Scientist: How does a nanobody grip a helical surface where greasy side chains lie right beside charged ones? It has to cover the former without leaving the latter short of water or partners. The target is a Sigma-70 family RNA polymerase sigma factor from Actinomycetes.

Its sequence: MAPSGSDRRKTPTRTQRKGAGVRPTDVLVQTPAHAEATFDAVYAAHYVVLVRLAYVTTGSRQVAEDVVQEVFIEWLRRIDDVREPVPYLRRAVVSRCTSWLRRRIVERRHSTVDQGPPPLPPPDGTTTAVRAALTRLSHRQRSVVFLRYYLDLPVDEIAATLDCRPGTVKSLLHRSLSALQEHLDDE

The starting nanobody: EVQLVESGGGLVQAGDSLRLSCTASGRTDDILYTAWFRQAPGKEREFVSVILLVRDSTDYADSVRGRFSISADSAKNTVYLQMNSLKPEDTAVYYCAVSGRLIPFLRYQSSGYDHWGQGTQVTVSS

Predicted starting complex, target first:
Amino acid sequence: MAPSGSDRRKTPTRTQRKGAGVRPTDVLVQTPAHAEATFDAVYAAHYVVLVRLAYVTTGSRQVAEDVVQEVFIEWLRRIDDVREPVPYLRRAVVSRCTSWLRRRIVERRHSTVDQGPPPLPPPDGTTTAVRAALTRLSHRQRSVVFLRYYLDLPVDEIAATLDCRPGTVKSLLHRSLSALQEHLDDE
Amino acid sequence: EVQLVESGGGLVQAGDSLRLSCTASGRTDDILYTAWFRQAPGKEREFVSVILLVRDSTDYADSVRGRFSISADSAKNTVYLQMNSLKPEDTAVYYCAVSGRLIPFLRYQSSGYDHWGQGTQVTVSS
């Protein structure tokens, strides 16, 4: 179902994907006009928060914007195949951020770290000490804290997003909160 | 790095058809949107039609919907605008423009597009 107000956009040609790789129940509700309305609605609602997720994870605004642009283009190519766009996009953002970070480790010993601001925007009323504590977390710890406390996702969905087990998420959260608490005690 | 050449304009009578072409050269692999805009003398440039090349998804200004059709030939790096049932009001210089970034909120506005052709004149006489 297209979001309200998006129905003015029209595609004169109905396009259906050919049968290989097509799941019968999912594809029959995805017309070209419906897919475009879905793309616009998801982009409008989620682009900014996905950039924040990528920024928290990587520490770089430019990398974050490039990652999210590429993820949306990739989703657009596959839009008829993706039943739940927002979980798909979160997983794709984290995966591409992780790949970028791994390549950077090989190159990074003496190269410039992106000098962007601290990666996690604070909750309301958060002090400079909270921002400093967040920058001391590992990239994966920053992602898990963002997903749990900024996006309020349950542990199972965080696990799917990070491609790990729920037990790993619980352990990451515990270690991240302990690290944050120790740094905040010195405020 | 992207160069666009429009062709196919001319002088025609009301009710006639024309097909405009926009051929891209240079670094064309990243083009996501191709659009047609037009500008009549003394007026601002206005949106005509757009195609999102990743999905061949098209849209049109209300004034041309049902009369104009946009399509792409990726093998030739060319986008076409088929203009049927032309009216004197369609008289303008027609420009093609491309964007290599996702611009879902700006795809109908000239400010969303990075590279422009030189334009081709279409004149429709009464």
């Amino acid at each position: 179902m297209a979001p309200s107000g998006s129905d003015r956009r029209k595609t004169p040609t109905r396009t259906q994907r050919k049968g290989a790789g097509v799941r019968p129940t999912d594809v029959l509700v995805q017309t070209p006009a419906h897919a475009e309305a879905t793309f616009d609605a998801v982009y409008a609602a989620h682009y900014v928060v996905l950039v924040r997720l990528a920024y928290v994870t990587t520490g770089s605004r430019q990398v974050a914007e490039d990652v999210v642009q590429e993820v949306f283009i990739e989703w657009l190519r596959r839009i008829d195949d993706v039943r739940e766009p927002v979980p798909y996009l979160r997983r794709a953002v984290v995966s591409r951020c992780t790949s970028w970070l791994r390549r950077r480790i090989v190159e990074r010993r003496h190269s410039t770290v992106d000098q962007g601001p601290p990666p996690l925007p604070p909750p309301d009323g958060t002090t400079t000490a909270v921002r400093a504590a967040l920058t001391r977390l590992s990239h994966r710890q920053r992602s898990v804290v963002f997903l749990r406390y900024y996006l309020d996702l349950p542990v199972d969905e965080i696990a799917a997003t990070l491609d790990c087990r729920p037990g790993t998420v619980k352990s990451l959260l515990h270690r991240s909160l302990s690290a944050l608490q120790e740094h905040l005690d010195d405020e | 790095e992207v160069q666009l050449v429009e062709s196919g304009g001319g002088l025609v009578q009301a009710g006639d058809s024309l097909r405009l072409s926009c051929t891209a050269s240079g670094r064309t692999d990243d083009i996501l949107y191709t659009a047609w805009f037009r500008q009549a003398p003394g007026k601002e440039r206005e949106f005509v039609s757009v195609i999102l090349l990743v999905r061949d998804s098209t849209d049109y200004a209300d004034s041309v919907r049902g009369r104009f059709s946009i399509s792409a030939d990726s093998a030739k790096n060319t986008v076409y605008l088929q203009m049927n049932s032309l009216k004197p009001e369609d008289t303008a210089v027609y420009y093609c423009a491309v964007s290599g970034r996702l611009i879902p909120f700006l795809r109908y506005q000239s400010s969303g597009y990075d590279h422009w052709g030189q334009g081709t004149q279409v004149t429709v006489s009464s």

Colleague: The structures and binding outcomes here are all computed, not measured. Numbering is sequential along each chain, with no antibody scheme. In the starting model, the binder's CDR3 lies across target F39, Y43, F72 and I73 and reaches the acidic D40. CDR1 also meets I73, while CDR2 gathers around target L76. Each round is compared with the reference, the best design so far.

Scientist: I'm thinking about R101I in the binder's CDR3. Worth it?

Colleague: Probably not; binding is predicted to fall sharply. R101 only grazes target Q69, yet with isoleucine the nanobody has no reliable placement. That faint contact doesn't explain so large a loss.

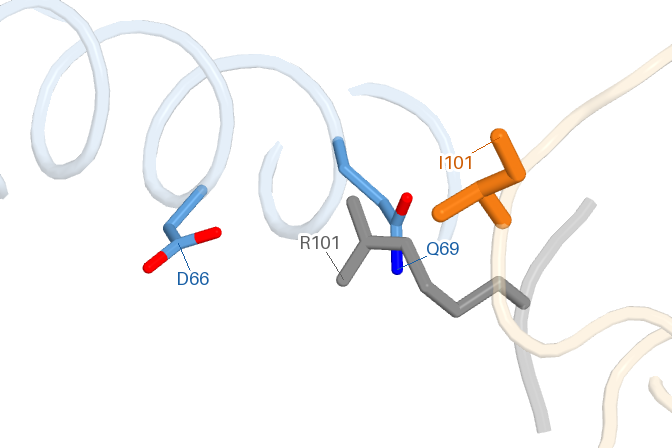
R101I near target D66 and Q69, with the old side chain gray, the new one orange and target residues blue. Throughout, dashed lines are the polar contacts of just the one model drawn; the description keeps to bonds found in a majority of the models.

Scientist: I'm worried L102H might wreck binding. Should I be?

Colleague: Yes, binding is predicted to worsen greatly. In CDR3, L102 nestles against target F39, Q69, F72 and I73, and makes a backbone hydrogen bond to Q69. Histidine yields no trustworthy complex, probably because its polar ring suits this mostly oily patch poorly.

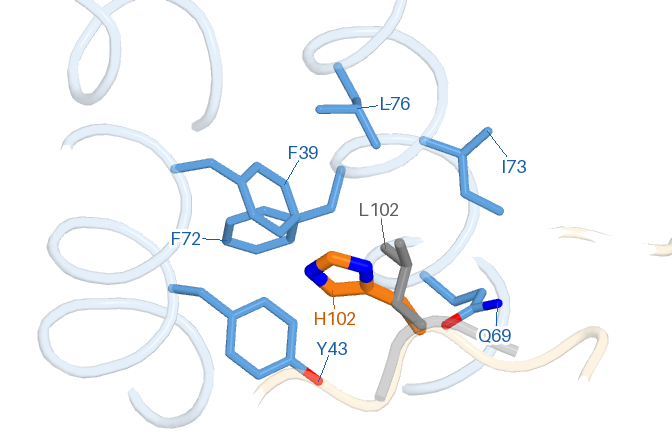
L102H laid onto the earlier pose, among target F39, Y43, Q69, F72, I73 and L76.

Scientist: Does R101Q strengthen or weaken the complex?

Colleague: It weakens it, in the prediction. Glutamine brushes target Q69 as arginine does, but the binder shifts. The loss is smaller than with isoleucine, so a long polar side chain may partly stand in for arginine.

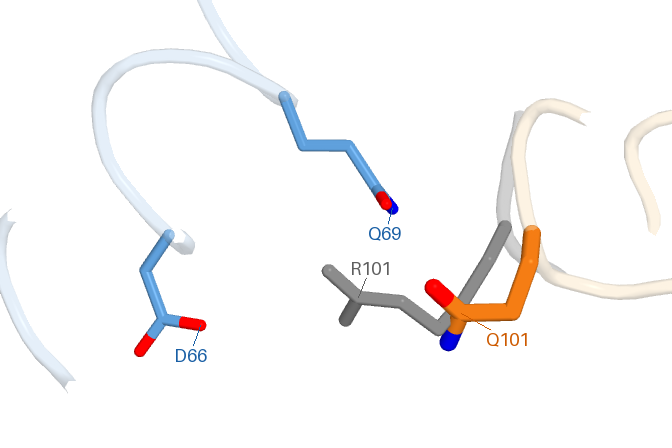
R101Q beside target D66 and Q69.

Scientist: Does L102I reduce the binder's affinity?

Colleague: Yes, it reduces the predicted affinity. Isoleucine keeps target F39, Q69 and I73, along with the backbone hydrogen bond, but trades F72 for Y43 as the binder moves. It is just as greasy as leucine but branches closer to the backbone, which suggests that shape matters here.

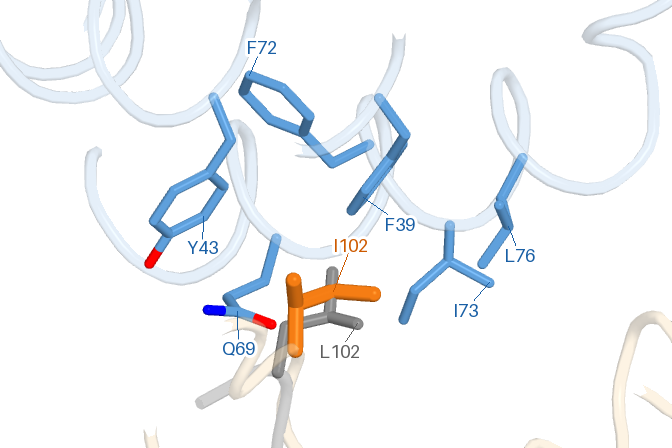
L102I among target F39, Y43, Q69, F72, I73 and L76.

Scientist: Would R101L be worth making?

Colleague: Probably not; a steep fall in binding is predicted. Arginine's light touch on target Q69 gives way to a complex too uncertain to interpret. Leucine fares like isoleucine, so hydrophobic bulk seems a poor substitute at this position.

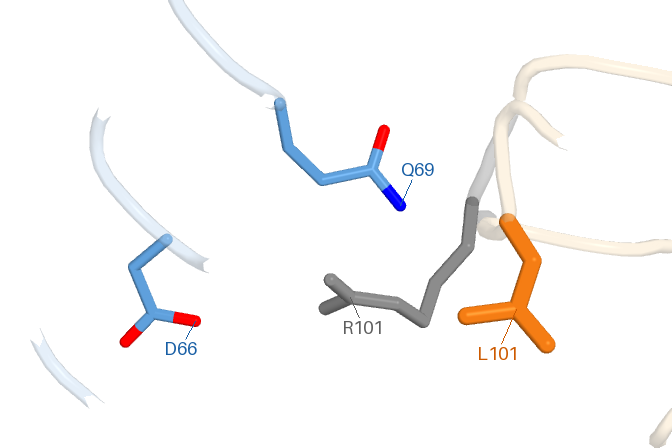
R101L with target D66 and Q69.

Scientist: Should I worry about L52K in CDR2?

Colleague: Yes, binding is expected to get much worse. L52 rests against target L76, and the lysine variant finds no dependable pose. A positive charge next to that leucine may be costly to bury. The starting design is still the reference.

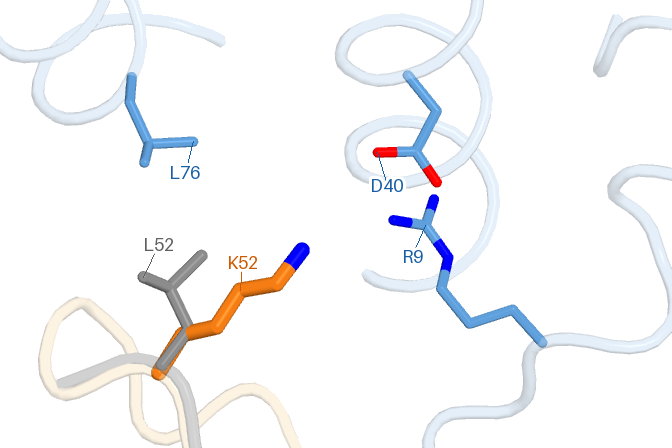
L52K laid onto the earlier pose, with target R9, D40 and L76.

Scientist: Does R55L make the complex stronger or weaker?

Colleague: Stronger, by prediction. In CDR2, R55 lies against target L76 and I79 and forms a salt bridge with D80. Leucine gives up I79 and D80, keeps L76, and meets A35 and E36 as the binder resettles. Binder L52 now touches target E36, S57 reaches target P32, and R107 gains a salt bridge to E36. The benefit may come from this wider rearrangement as much as from the leucine itself. R55L is carried forward as the new reference.

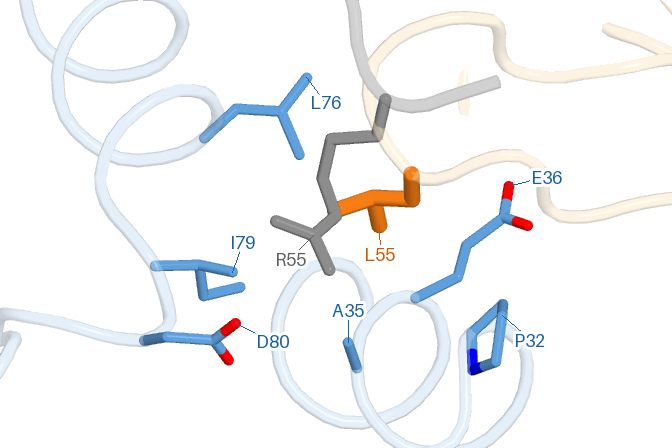
R55L with target P32, A35, E36, L76, I79 and D80.

Scientist: On that reference, does R107N lower affinity?

Colleague: Yes, predicted affinity drops a long way. This CDR3 arginine forms salt bridges with target E36 and D40. Asparagine is neutral and much shorter, so it presumably cannot serve those acids, and no convincing complex emerges.

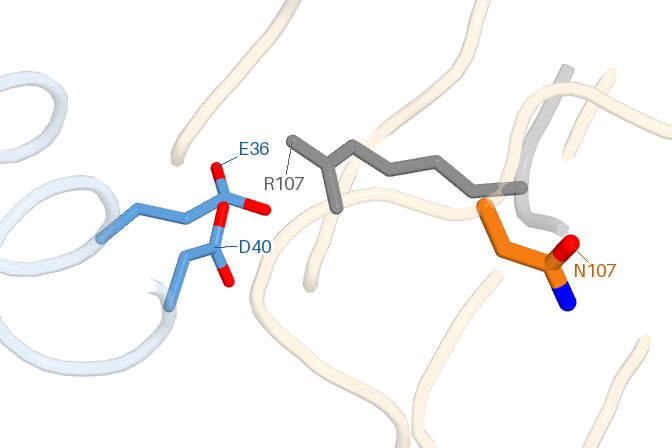
R107N laid onto the earlier pose, near target E36 and D40.

Scientist: How about L52N? Is it worthwhile?

Colleague: Not for binding; little change is expected. Leucine's packing against target E36 and L76 is exchanged for a hydrogen bond to E36, which may roughly compensate. So this position can accept a neutral polar residue, at least alongside R55L. The reference keeps L52.

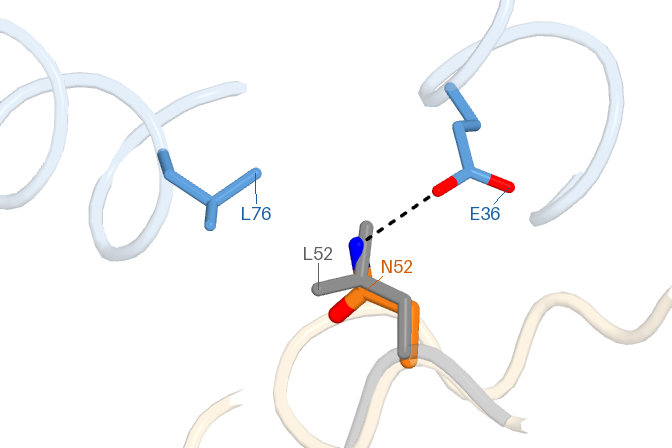
L52N beside target E36 and L76.

Scientist: I'm concerned L32I could spoil binding. Is that fair?

Colleague: Yes, a large loss is predicted. L32 in CDR1 sits against target I73, whereas isoleucine hardly reaches it and the binder changes position. Moving the branch toward the backbone seems enough to disturb the fit.

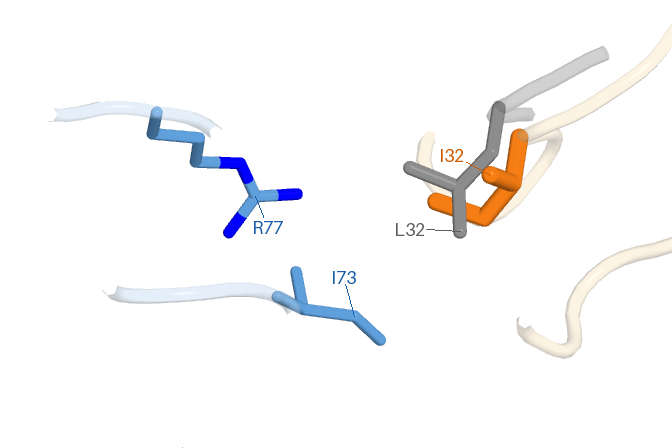
L32I near target I73 and R77.

Scientist: Does S57P tighten or loosen the complex?

Colleague: It loosens it considerably, in the model. S57 in CDR2 contacts target P32 and E36 and hydrogen-bonds to E36. With proline, the binder cannot be placed with confidence. Proline has neither a hydroxyl nor a backbone NH, and it restricts the backbone, so lost bonding or a distorted loop could be responsible.

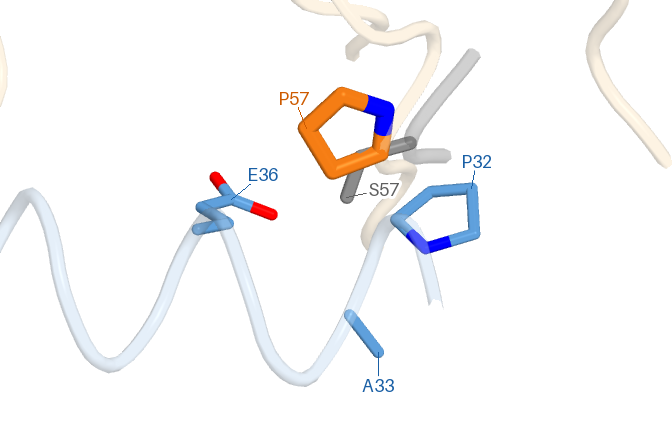
S57P with target P32, A33 and E36.

Scientist: Does P104R cost the binder affinity?

Colleague: Yes, computed affinity falls. P104 in CDR3 leans on target Y43. Arginine keeps that contact and adds a salt bridge to D40, but the pose moves: binder L52 loses its packing against target E36, and S57 its packing against P32 and E36. The new charge pair apparently doesn't repay what CDR2 gives up.

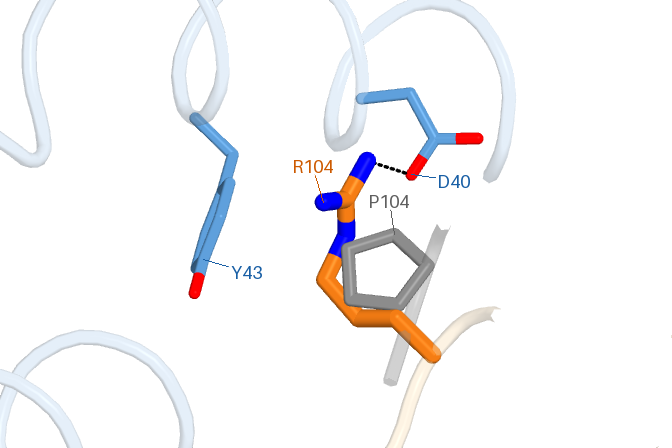
P104R beside target D40 and Y43.

Scientist: Is L102Q worth a round?

Colleague: Probably not; binding is predicted to be far weaker. In the current reference, L102 touches target F39, Y43, Q69, F72 and I73. Glutamine leaves the binding geometry unresolved. As with histidine, the likely trouble is a polar group shedding water among hydrophobic neighbours.

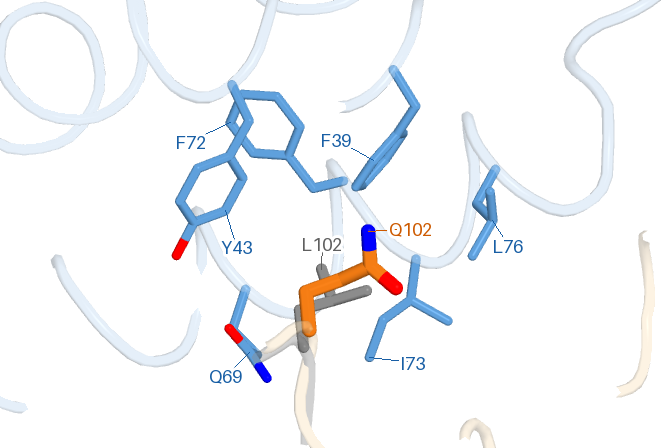
L102Q laid onto the earlier pose, among target F39, Y43, Q69, F72, I73 and L76.

Scientist: Should I fear for binding with R101S?

Colleague: Yes, it is predicted to suffer badly. R101 still only skims target Q69, but serine gives no credible pose. Polarity alone seems insufficient; length and positive charge may both count, though that contact doesn't show how.

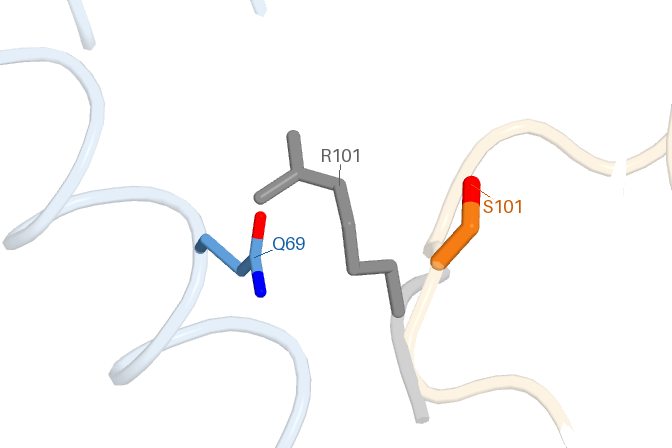
R101S near target Q69.

Scientist: Does L102P strengthen the complex or weaken it?

Colleague: It is predicted to weaken it severely. No reliable arrangement replaces leucine's fit against target F39, F72, I73 and their neighbours. Proline is nonpolar, but its ring probably cannot reach as far and may bend CDR3.

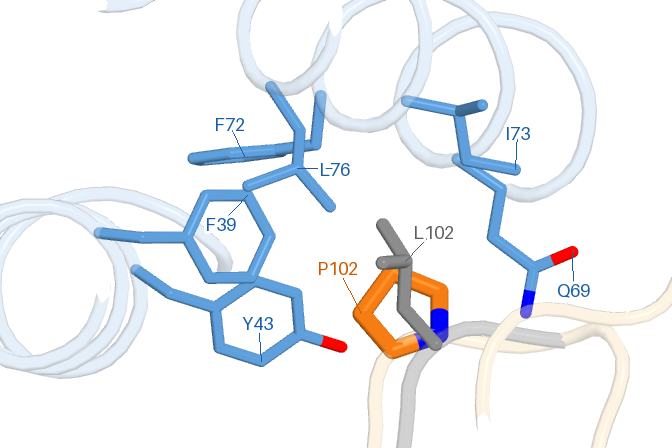
L102P with target F39, Y43, Q69, F72, I73 and L76.

Scientist: Does V54L reduce affinity for the target?

Colleague: No, it raises the predicted affinity. V54 in CDR2 touches target L76 and R77, while leucine touches only L76. Elsewhere in the binder, G100 gains a backbone hydrogen bond to target Q69, R101 settles against Q69, and P104 meets F39. Meanwhile, binder L52 leaves target L76, and L102 leaves Y43 and Q69. The local contacts don't explain the gain, but the longer side chain may help CDR3 sit more favorably. V54L joins the reference.

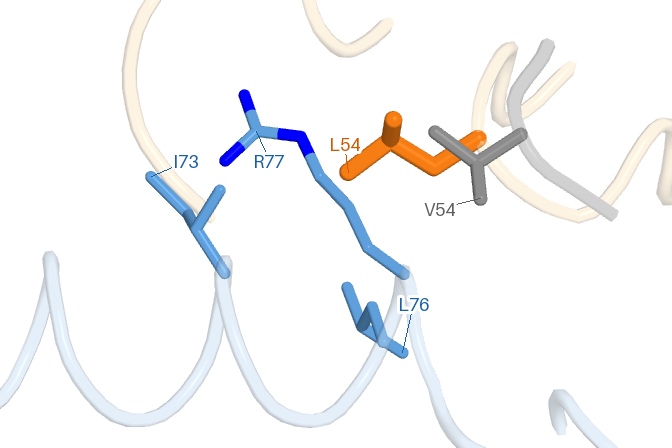
V54L beside target I73, L76 and R77.

Scientist: Which design comes out best overall?

Colleague: R55L/V54L, which is predicted to bind far better than the start, although its modelled interface is only moderately certain.

Its sequence: EVQLVESGGGLVQAGDSLRLSCTASGRTDDILYTAWFRQAPGKEREFVSVILLLLDSTDYADSVRGRFSISADSAKNTVYLQMNSLKPEDTAVYYCAVSGRLIPFLRYQSSGYDHWGQGTQVTVSS

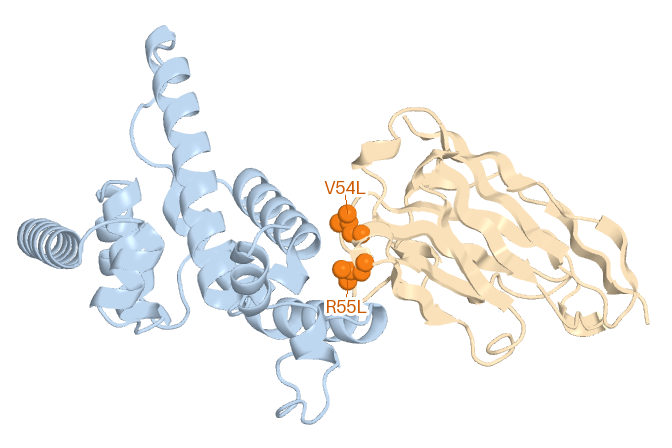
The whole final complex, with the target pale blue, the binder pale orange and the R55L/V54L side chains as orange spheres.

Scientist: So what does this target want from a binder?

Colleague: The predictions favor a closely fitted hydrophobic centre. Binder L102 covers target F39, F72 and I73, and binder L32 meets I73; even isoleucine does worse at either position. Leucines at binder positions 54 and 55 suit the surface around target L76. Binder P104 and F105 cover target Y43, though no replacement tests F105.

Around that centre, they favor polar partners for the target's acids. Binder R107 pairs with E36 and D40, and binder S57 hydrogen-bonds to E36 and the backbone of P32. In the final model, binder R101 forms a salt bridge with target D66, which may explain why every neutral replacement tried there loses ground. Binder position 52 accepts leucine or asparagine.

They argue against removing those arginines, putting polar residues at 102, introducing proline at 57 or 102, or placing lysine at 52 or arginine at 104. A new salt bridge is best judged by what happens to the fit of the other loops.